Researcher: A lone lysine stands out in this site, a positive charge on a loop beside a largely nonpolar surface. The target is an ABM domain-containing protein from an Actinomycetes bacterium, and the binder is an antibody Fv.

Target: MILIAGSFPVDGTKREAIIEATSAVRVATLAEDGCFEYRFSFACDDDNTVLIFEEWRDQEALTAHFSTPHLAAFQGQMVQFLVGAPSIDRYEASSKGTLR

Starting Fv: VH: EVQLQQSGPELVKPGASVKVSCKASGYTFTSNIMYWVKQSHGKSLEWIGYINPDIGVISYNQKFKGKATLTVDKSSSTAFMHLNSLTSEDSAVYYCARDGYDGDTVNSYWGQGTSVTVSS VL: DIVLTQSPASLAVSLGQRATISCKASQSESGFFAPIMNWYQQKPGQPPKLLIYAASHRTSAIPARFSGSGSGTDFTLNIHPVQEEDAATYYCQQSDGLLSTFGGGTKLEIK

Predicted complex (target, then binder):
Amino acid sequence: MILIAGSFPVDGTKREAIIEATSAVRVATLAEDGCFEYRFSFACDDDNTVLIFEEWRDQEALTAHFSTPHLAAFQGQMVQFLVGAPSIDRYEASSKGTLR
Amino acid sequence: EVQLQQSGPELVKPGASVKVSCKASGYTFTSNIMYWVKQSHGKSLEWIGYINPDIGVISYNQKFKGKATLTVDKSSSTAFMHLNSLTSEDSAVYYCARDGYDGDTVNSYWGQGTSVTVSS
Amino acid sequence: DIVLTQSPASLAVSLGQRATISCKASQSESGFFAPIMNWYQQKPGQPPKLLIYAASHRTSAIPARFSGSGSGTDFTLNIHPVQEEDAATYYCQQSDGLLSTFGGGTKLEIK
């Protein structure tokens, strides 16, 4: 399982446009084969930070995601809100279970 | 119709500066990022950087930091690229380009190019 | 930094045949959220024109004889059947929305 976690420094005055763009790409991405989670959030303590969390079955599924038209459209929209470089990391998880 | 009209050719001496303009029409100037690209004769395209004309955020290719300065004038819908301390290696065609997604289609719009020739 | 390696640097193809152009991307771990592969056509004296975005999706008004394929680091542009107006230089381009890089180009000639 591949996990993606990251942050986007944004112009938080664009909140409604950011929500619209991220909601559109989330709906399309959740329909992809091997996508288990694809969620954006604003940071609780910073209106100018958008967080992303993704769960992918394997690297093949994630690599296929990079060739989708909805991701290309989203990246074009999101660059308009960025005030700096995103920080996004990839993790390989051996297992997933409930915390308890 | 989206159009990017660039300023005319420049012939300049080494050490001089040049300012290339790119006037946008046919869309809301602040709704899309403006990219700048260099193409030396017989060579590939090199990305210089971009500017967000809405909020003024700029990103440069590391190779062009200190060489190029990107600005916009919102009132005239015009993007500018300033090149300083010119050498013969700066002789090229320079393009402005708007990438973007228009509803459910993807298009790319390029200026016609501005030739900069640095000669002694 | 992402490096794009195109091959071949040039090719000559007979009218009506297939032209195949390869682009191989290096991988980058630094802060990029998704590399998107695009293909451009450039004719002499003209700016580049976007043909294919997101590896395989044609832009509007681009004929079906242009097709893109590939994923990961290995991408291909196919032109079939090749026509006289397809004589041009073709560039792959990778963008993550912040950084962009171009391949070295592939010159297509019609023999």
């Amino acid at each position: 399982m591949i996990l993606i976690a990251g942050s986007f420094p944004v112009d938080g005055t664009k909140r409604e446009a950011i929500i619209e763009a991220t909601s559109a790409v989330r709906v399309a991405t959740l329909a992809e084969d091997g996508c288990f989670e694809y969620r954006f959030s604003f940071a609780c303590d910073d209106d100018n930070t958008v967080l992303i969390f993704e769960e992918w079955r394997d690297q093949e599924a994630l690599t296929a995601h990079f060739s989708t038209p909805h991701l290309a459209a989203f990246q074009g929209q999101m660059v308009q809100f960025l005030v700096g470089a995103p920080s996004i990391d990839r993790y390989e998880a051996s297992s997933k279970g409930t915390l308890r | 119709e989206v159009q990017l009209q660039q300023s005319g050719p420049e012939l300049v001496k080494p050490g001089a500066s040049v300012k290339v303009s790119c006037k946008a029409s046919g869309y809301t100037f602040t709704s899309n990022i403006m990219y700048w690209v260099k193409q030396s004769h017989g060579k590939s395209l090199e990305w210089i950087g971009y500017i967000n004309p809405d909020i003024g955020v700029i990103s440069y290719n590391q190779k062009f930091k200190g060489k190029a300065t990107l600005t916009v004038d919102k009132s005239s819908s015009t993007a500018f690229m300033h090149l300083n301390s010119l050498t013969s290696e700066d002789s090229a065609v320079y393009y402005c380009a708007r990438d973007g997604y228009d509803g459910d289609t993807v298009n790319s719009y390029w200026g016609q190019g501005t030739s900069v020739t640095v000669s002694s | 930094d992402i490096v794009l390696t195109q091959s071949p640097a040039s090719l000559a193809v007979s009218l009506g045949q297939r032209a195949t152009i390869s682009c191989k991307a290096s991988q980058s771990e630094s802060g990029f959220f998704a590399p998107i592969m695009n293909w451009y056509q450039q004719k002499p004296g003209q700016p580049p024109k976007l043909l294919i975005y997101a590896a395989s999706h044609r832009t509007s008004a681009i004929p079906a004889r242009f097709s893109g394929s590939g994923s990961g680091t290995d991408f291909t542009l196919n032109i079939h059947p090749v026509q006289e107006e397809d004589a041009a230089t073709y560039y792959c381009q990778q963008s993550d929305g912040l950084l962009s890089t171009f391949g070295g180009g592939t010159k297509l000639e019609i023999k």

How do they meet?

Modeller: All structures and binding effects here are computed predictions, not experimental findings. Numbering is sequential along each chain; binder residues carry VH or VL, and unlabelled residues are the target's. That lysine, K14, forms a salt bridge with VH D54. VH covers V79, Q80 and V83, while VL lies along the helical stretch from F66 to Q75 and reaches F8 and I88.

Researcher: The first round is VL A55M, where alanine grazes S67. What happens?

Modeller: Predicted binding is weaker, so the parent sequence, the best design so far, stays. Methionine rests against S67 and VL H57 gains a hydrogen bond to its backbone, so the contacts don't explain the loss.

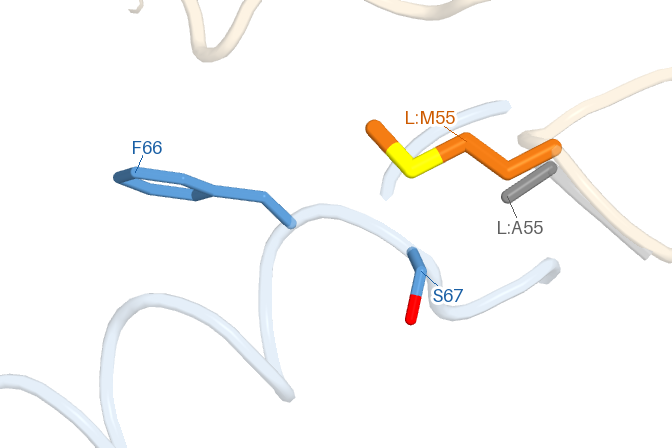
VL A55M near F66 and S67, with the old side chain gray, the new one orange and target residues blue. The close-ups each come from a single predicted structure, whose polar contacts are dashed; some don't hold up in repeat predictions, and the text doesn't count them.

Researcher: What about VL P35F/G97A? Proline brushes F66, and glycine brushes Q75 and V79.

Modeller: The pair weakens predicted binding. VL F35 meets F66, VL A97 skims V79 and L82, and VL F32 reaches L71, F74 and I88. But VL F33 loses F8 and VL A34 loses F66, suggesting an unfavorable rearrangement of CDR-L1.

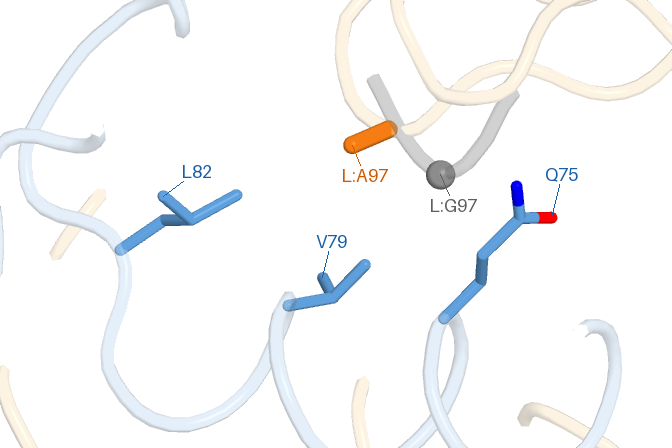
VL G97A with Q75, V79 and L82.

Researcher: VH I33 lies against V79 and Q80. How does VH I33K fare?

Modeller: Predicted binding is far weaker, and the complex cannot be placed reliably. Burying a charge against V79 is a plausible cause.

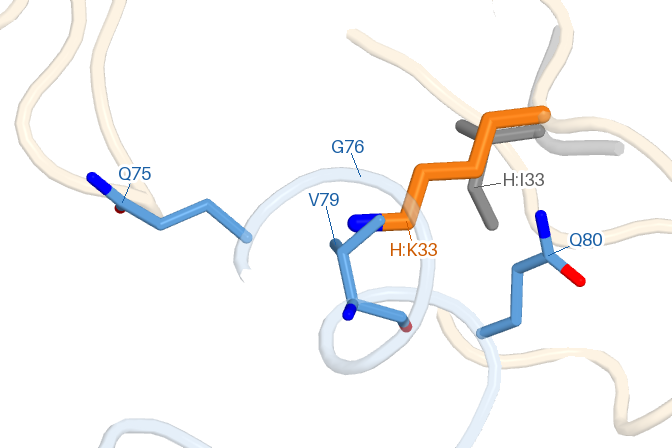
VH I33K laid onto the parent's pose, with Q75, G76, V79 and Q80.

Researcher: And VH Y50L/Y101K, whose tyrosines contact V79 and G76 respectively?

Modeller: Predicted binding hardly changes, and the parent stays. Leucine makes no lasting contact and lysine only grazes Q77. New contacts, VL F32 with A85 and a backbone hydrogen bond from VL S95 to Q75, may compensate.

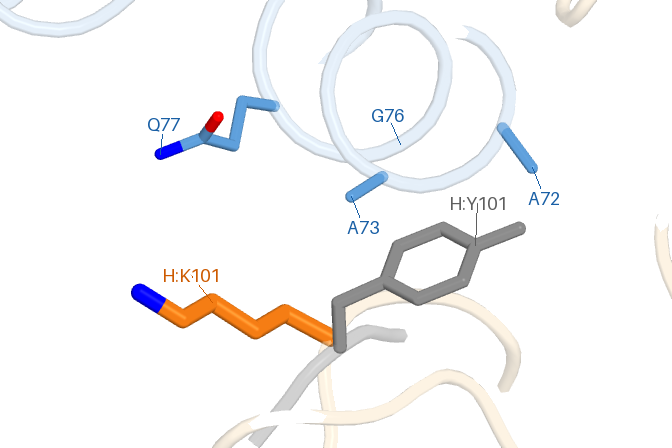
VH Y101K with A72, A73, G76 and Q77.

Researcher: Take VL A34P/S95D. Alanine touches F66 and hydrogen-bonds to Q75 through its backbone; serine has no stable partner.

Modeller: This gives weaker predicted binding. Proline keeps both interactions and adds L71, while aspartate skims Q75. VH I55 loses D11, but the contacts give no clear explanation.

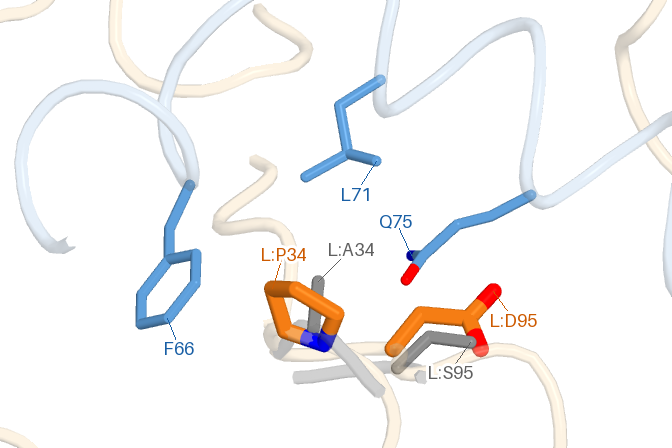
VL A34P/S95D with F66, L71 and Q75.

Researcher: Suppose VL A34P comes with VH I55T, whose isoleucine leans on D11?

Modeller: Again predicted binding is weaker. Threonine only brushes D11, K14 and Q80. Proline touches F66 and L71, this time without the Q75 hydrogen bond. Either substitution could be responsible.

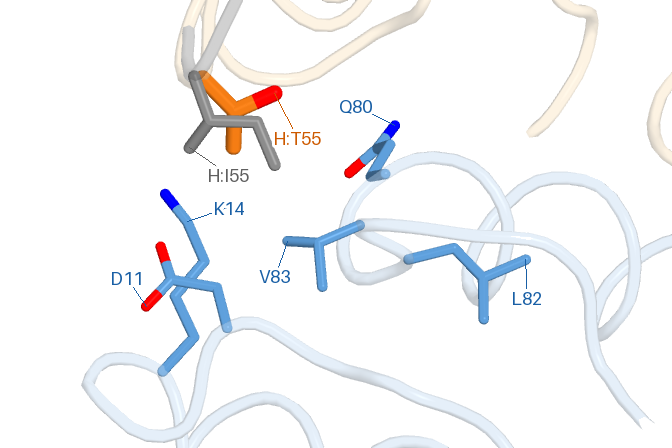
VH I55T with D11, K14, Q80, L82 and V83.

Researcher: What of VH I55F/VL G97S, changing that D11 contact and the glycine near Q75 and V79?

Modeller: Predicted binding becomes far weaker, with no trustworthy arrangement of the complex. Both residues grow, so crowding is possible, though neither can be singled out.

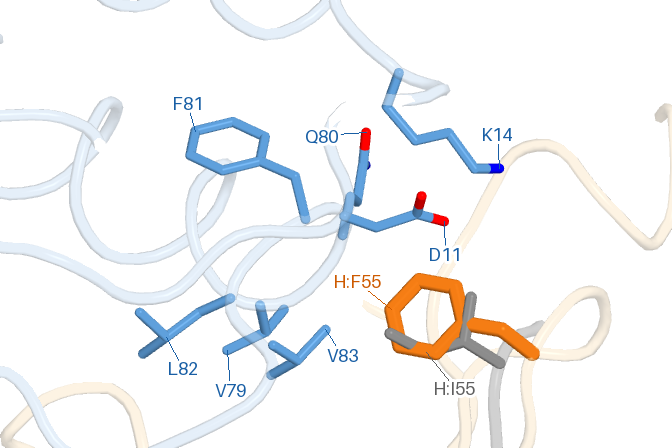
VH I55F with D11, K14, V79, Q80, F81, L82 and V83.

Researcher: VH V57 rests on V83. What does VH V57F do?

Modeller: It makes predicted binding stronger and enters the parent sequence. The ring spans L82, V83 and G84, and VL S95 gains a hydrogen bond to Q75. A broad, flat side chain probably covers this nonpolar loop better than valine can.

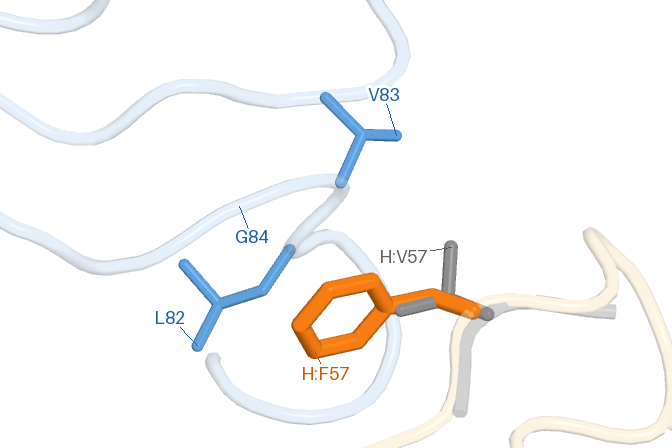
VH V57F with L82, V83 and G84.

Researcher: Then VH S31R/I55L? Serine's backbone hydrogen-bonds to Q80, and isoleucine still meets D11.

Modeller: Predicted binding is weaker than the new parent's. Leucine reaches D11, K14 and F81, but arginine merely grazes Q80, and VL S95 loses its side-chain bond to Q75. The lost hydrogen bonds may outweigh the added packing.

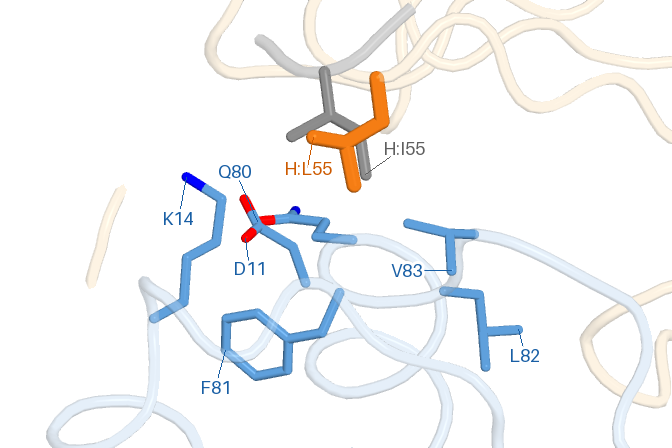
VH I55L with D11, K14, Q80, F81, L82 and V83.

Researcher: How about VL H57L, where histidine sits against P69?

Modeller: Predicted binding is about the same, so the parent stands. Leucine finds no steady partner, which suggests that histidine's contact at this edge contributes little.

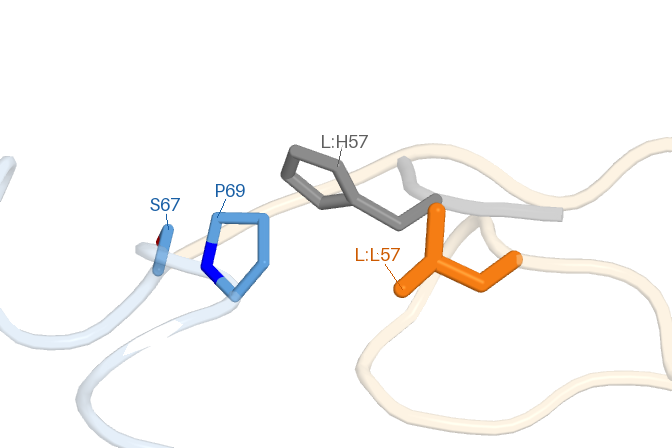
VL H57L with S67 and P69.

Researcher: Consider VH F57K/VL S95D. The ring covers L82 through G84, and serine bonds to Q75 by backbone and side chain.

Modeller: The result is much weaker predicted binding. Lysine retains only V83, aspartate keeps only the backbone bond, and VH I55 and VL L98 lose D11 and A85 respectively. Replacing a ring with a charge likely suits this nonpolar loop poorly, though aspartate may share the blame.

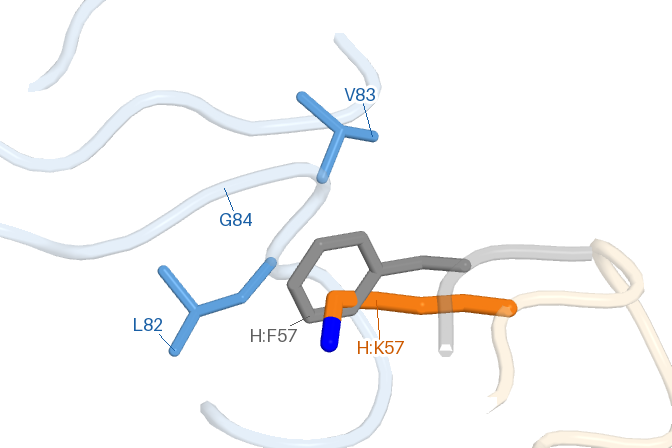
VH F57K with L82, V83 and G84.

Researcher: And VH I33L/F57Y, at the residues covering V79 and Q80, and L82 through G84?

Modeller: Predicted binding comes out weaker. Both keep their partners, although VL S95 loses its side-chain bond to Q75. Altered branching or the cost of burying a hydroxyl could matter, but the contacts don't settle it.

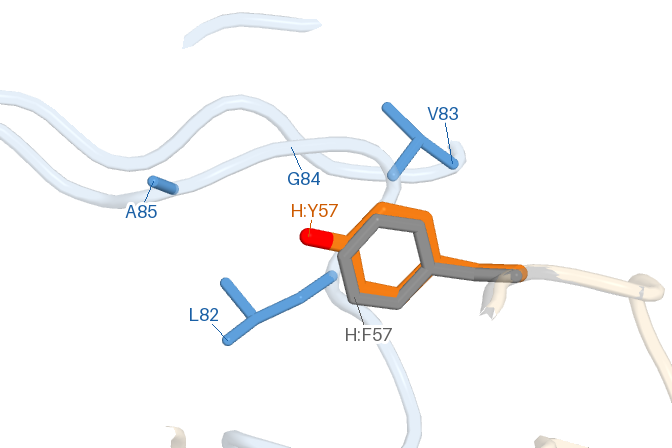
VH F57Y with L82, V83, G84 and A85.

Researcher: What about VH Y101I/VL A54L? Tyrosine now touches A73, while alanine skims S67, T68 and A72.

Modeller: Binding is predicted to be weaker. Isoleucine meets G76 and leucine meets A72, but VL I36 trades L71 for Q75, and the VL S95 side-chain bond goes. Leucine's bulk may nudge VL along the helix.

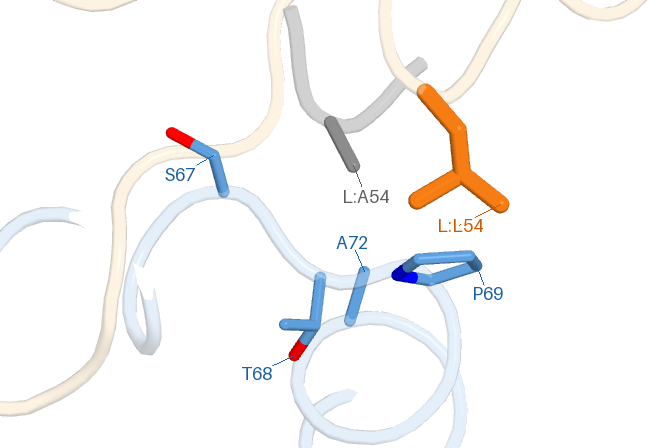
VL A54L with S67, T68, P69 and A72.

Researcher: VH S31 hydrogen-bonds to Q80 through its backbone. Does VH S31A matter?

Modeller: Predicted binding is essentially unchanged, and the parent keeps serine. Alanine makes the same backbone bond, so the hydroxyl seems dispensable. Small size may count for more, since the arginine variant loses that bond.

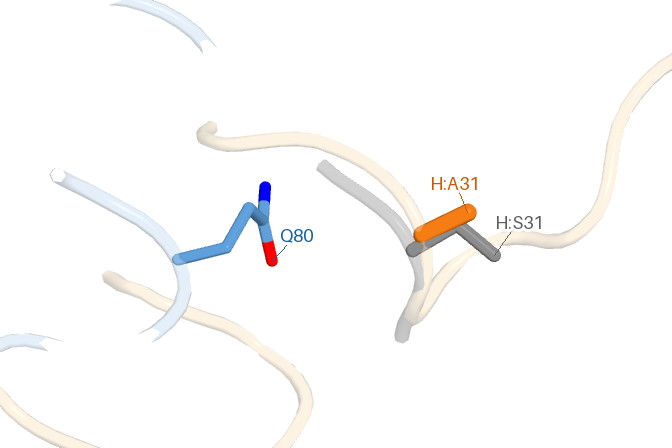
VH S31A with Q80.

Researcher: Next is VH Y50F/D104T. Tyrosine now only brushes V79 and L82, and aspartate has no lasting target contact.

Modeller: Predicted binding is stronger, and both join the parent sequence. Phenylalanine settles against V79, while threonine stays uninvolved. Shedding a hydroxyl beside nonpolar residues may help, as may removing negative charge near an acidic protein; the effects can't be separated.

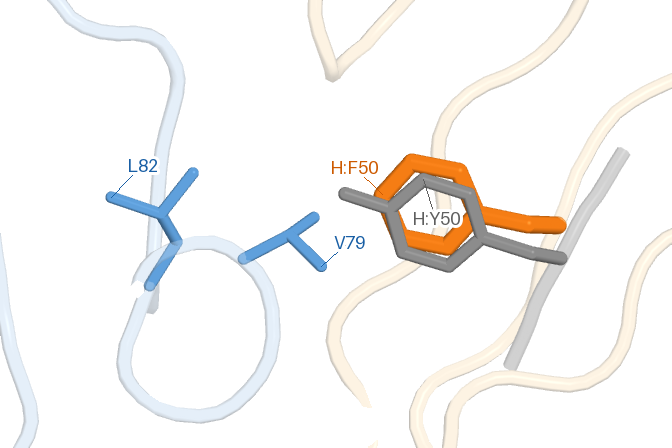
VH Y50F with V79 and L82.

Researcher: And VH G103V/VL F33W? Glycine has no stable contact, and phenylalanine touches F8, Q75 and M78.

Modeller: Together they give stronger predicted binding, and both are carried forward. Tryptophan contacts F8, F74, Q75 and I88, plausibly filling the hydrophobic space between helix and sheet. Valine skims P69, H70 and A73, while neighboring VH T104 now rests on P69 and H70. Either substitution may contribute.

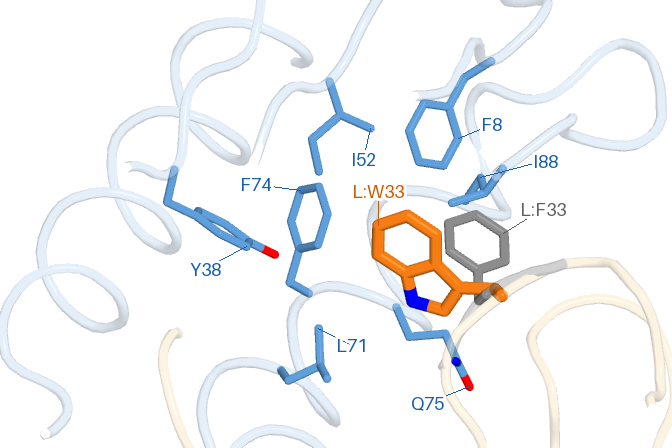
VL F33W with F8, Y38, I52, L71, F74, Q75 and I88.

Researcher: What happens with VL P35L/A54V, whose current residues lie against F66 and S67 respectively?

Modeller: Predicted binding is far weaker. Leucine only grazes F66, and valine touches S67 and A72. VH T104 loses P69 and H70, and VH V106 loses A72. Losing proline's rigidity or adding bulk beside the helix may displace CDR-H3.

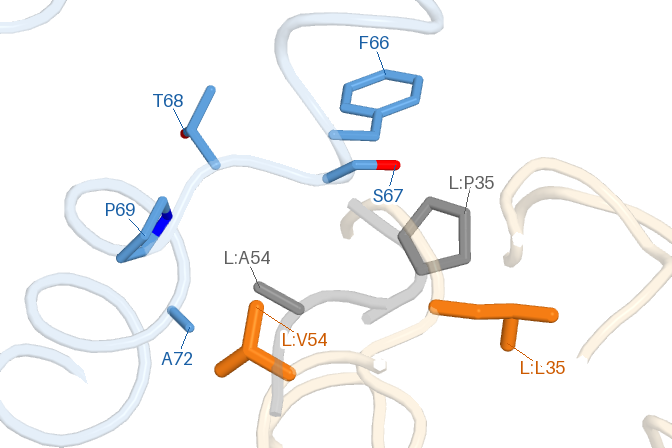
VL P35L/A54V with F66, S67, T68, P69 and A72.

Researcher: Which design is best overall?

Modeller: The one carrying VH Y50F/V57F/G103V/D104T and VL F33W. Its predicted binding is far stronger than the starting Fv's, and its interface is modelled with confidence.

Final Fv: VH: EVQLQQSGPELVKPGASVKVSCKASGYTFTSNIMYWVKQSHGKSLEWIGFINPDIGFISYNQKFKGKATLTVDKSSSTAFMHLNSLTSEDSAVYYCARDGYDVTTVNSYWGQGTSVTVSS VL: DIVLTQSPASLAVSLGQRATISCKASQSESGFWAPIMNWYQQKPGQPPKLLIYAASHRTSAIPARFSGSGSGTDFTLNIHPVQEEDAATYYCQQSDGLLSTFGGGTKLEIK

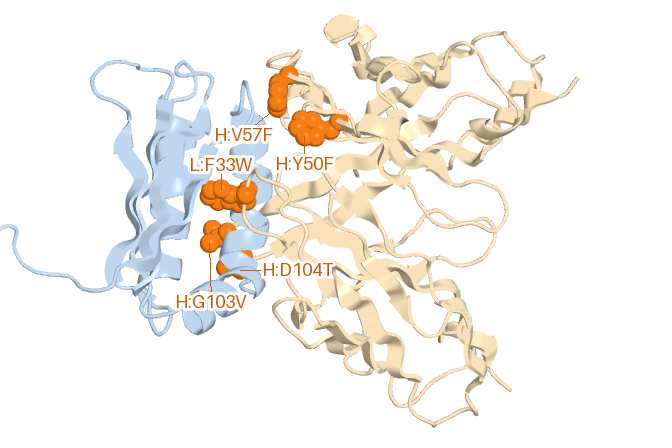
The final complex, target pale blue and binder pale orange, with side chains that differ from the start as orange spheres.

Researcher: So what does this target want from a binder?

Modeller: The predictions favor aromatic cover on its nonpolar patches, most clearly VH F57 over L82 through G84. VH F50 against V79 and VL W33 among F8, F74 and I88 fit that pattern, though each arrives with a second substitution. Uncharged VH V103 and T104 suit the region near P69 and H70.

Around these, the favored design keeps VH I33 on V79 and Q80, VH I55 on D11 and F81, and the salt bridge from VH D54 to K14. It also retains hydrogen bonds from VH N52 and a small VH 31 to Q80, and from the VL A34 backbone to Q75.

The predictions disfavor lysine at VH 33 or 57 and extra bulk at VL 54 or 55. Every variant replacing VH I55 or VL A34, P35 or G97 also has weaker predicted binding, though always with another substitution alongside. Added contacts alone do not ensure a predicted gain.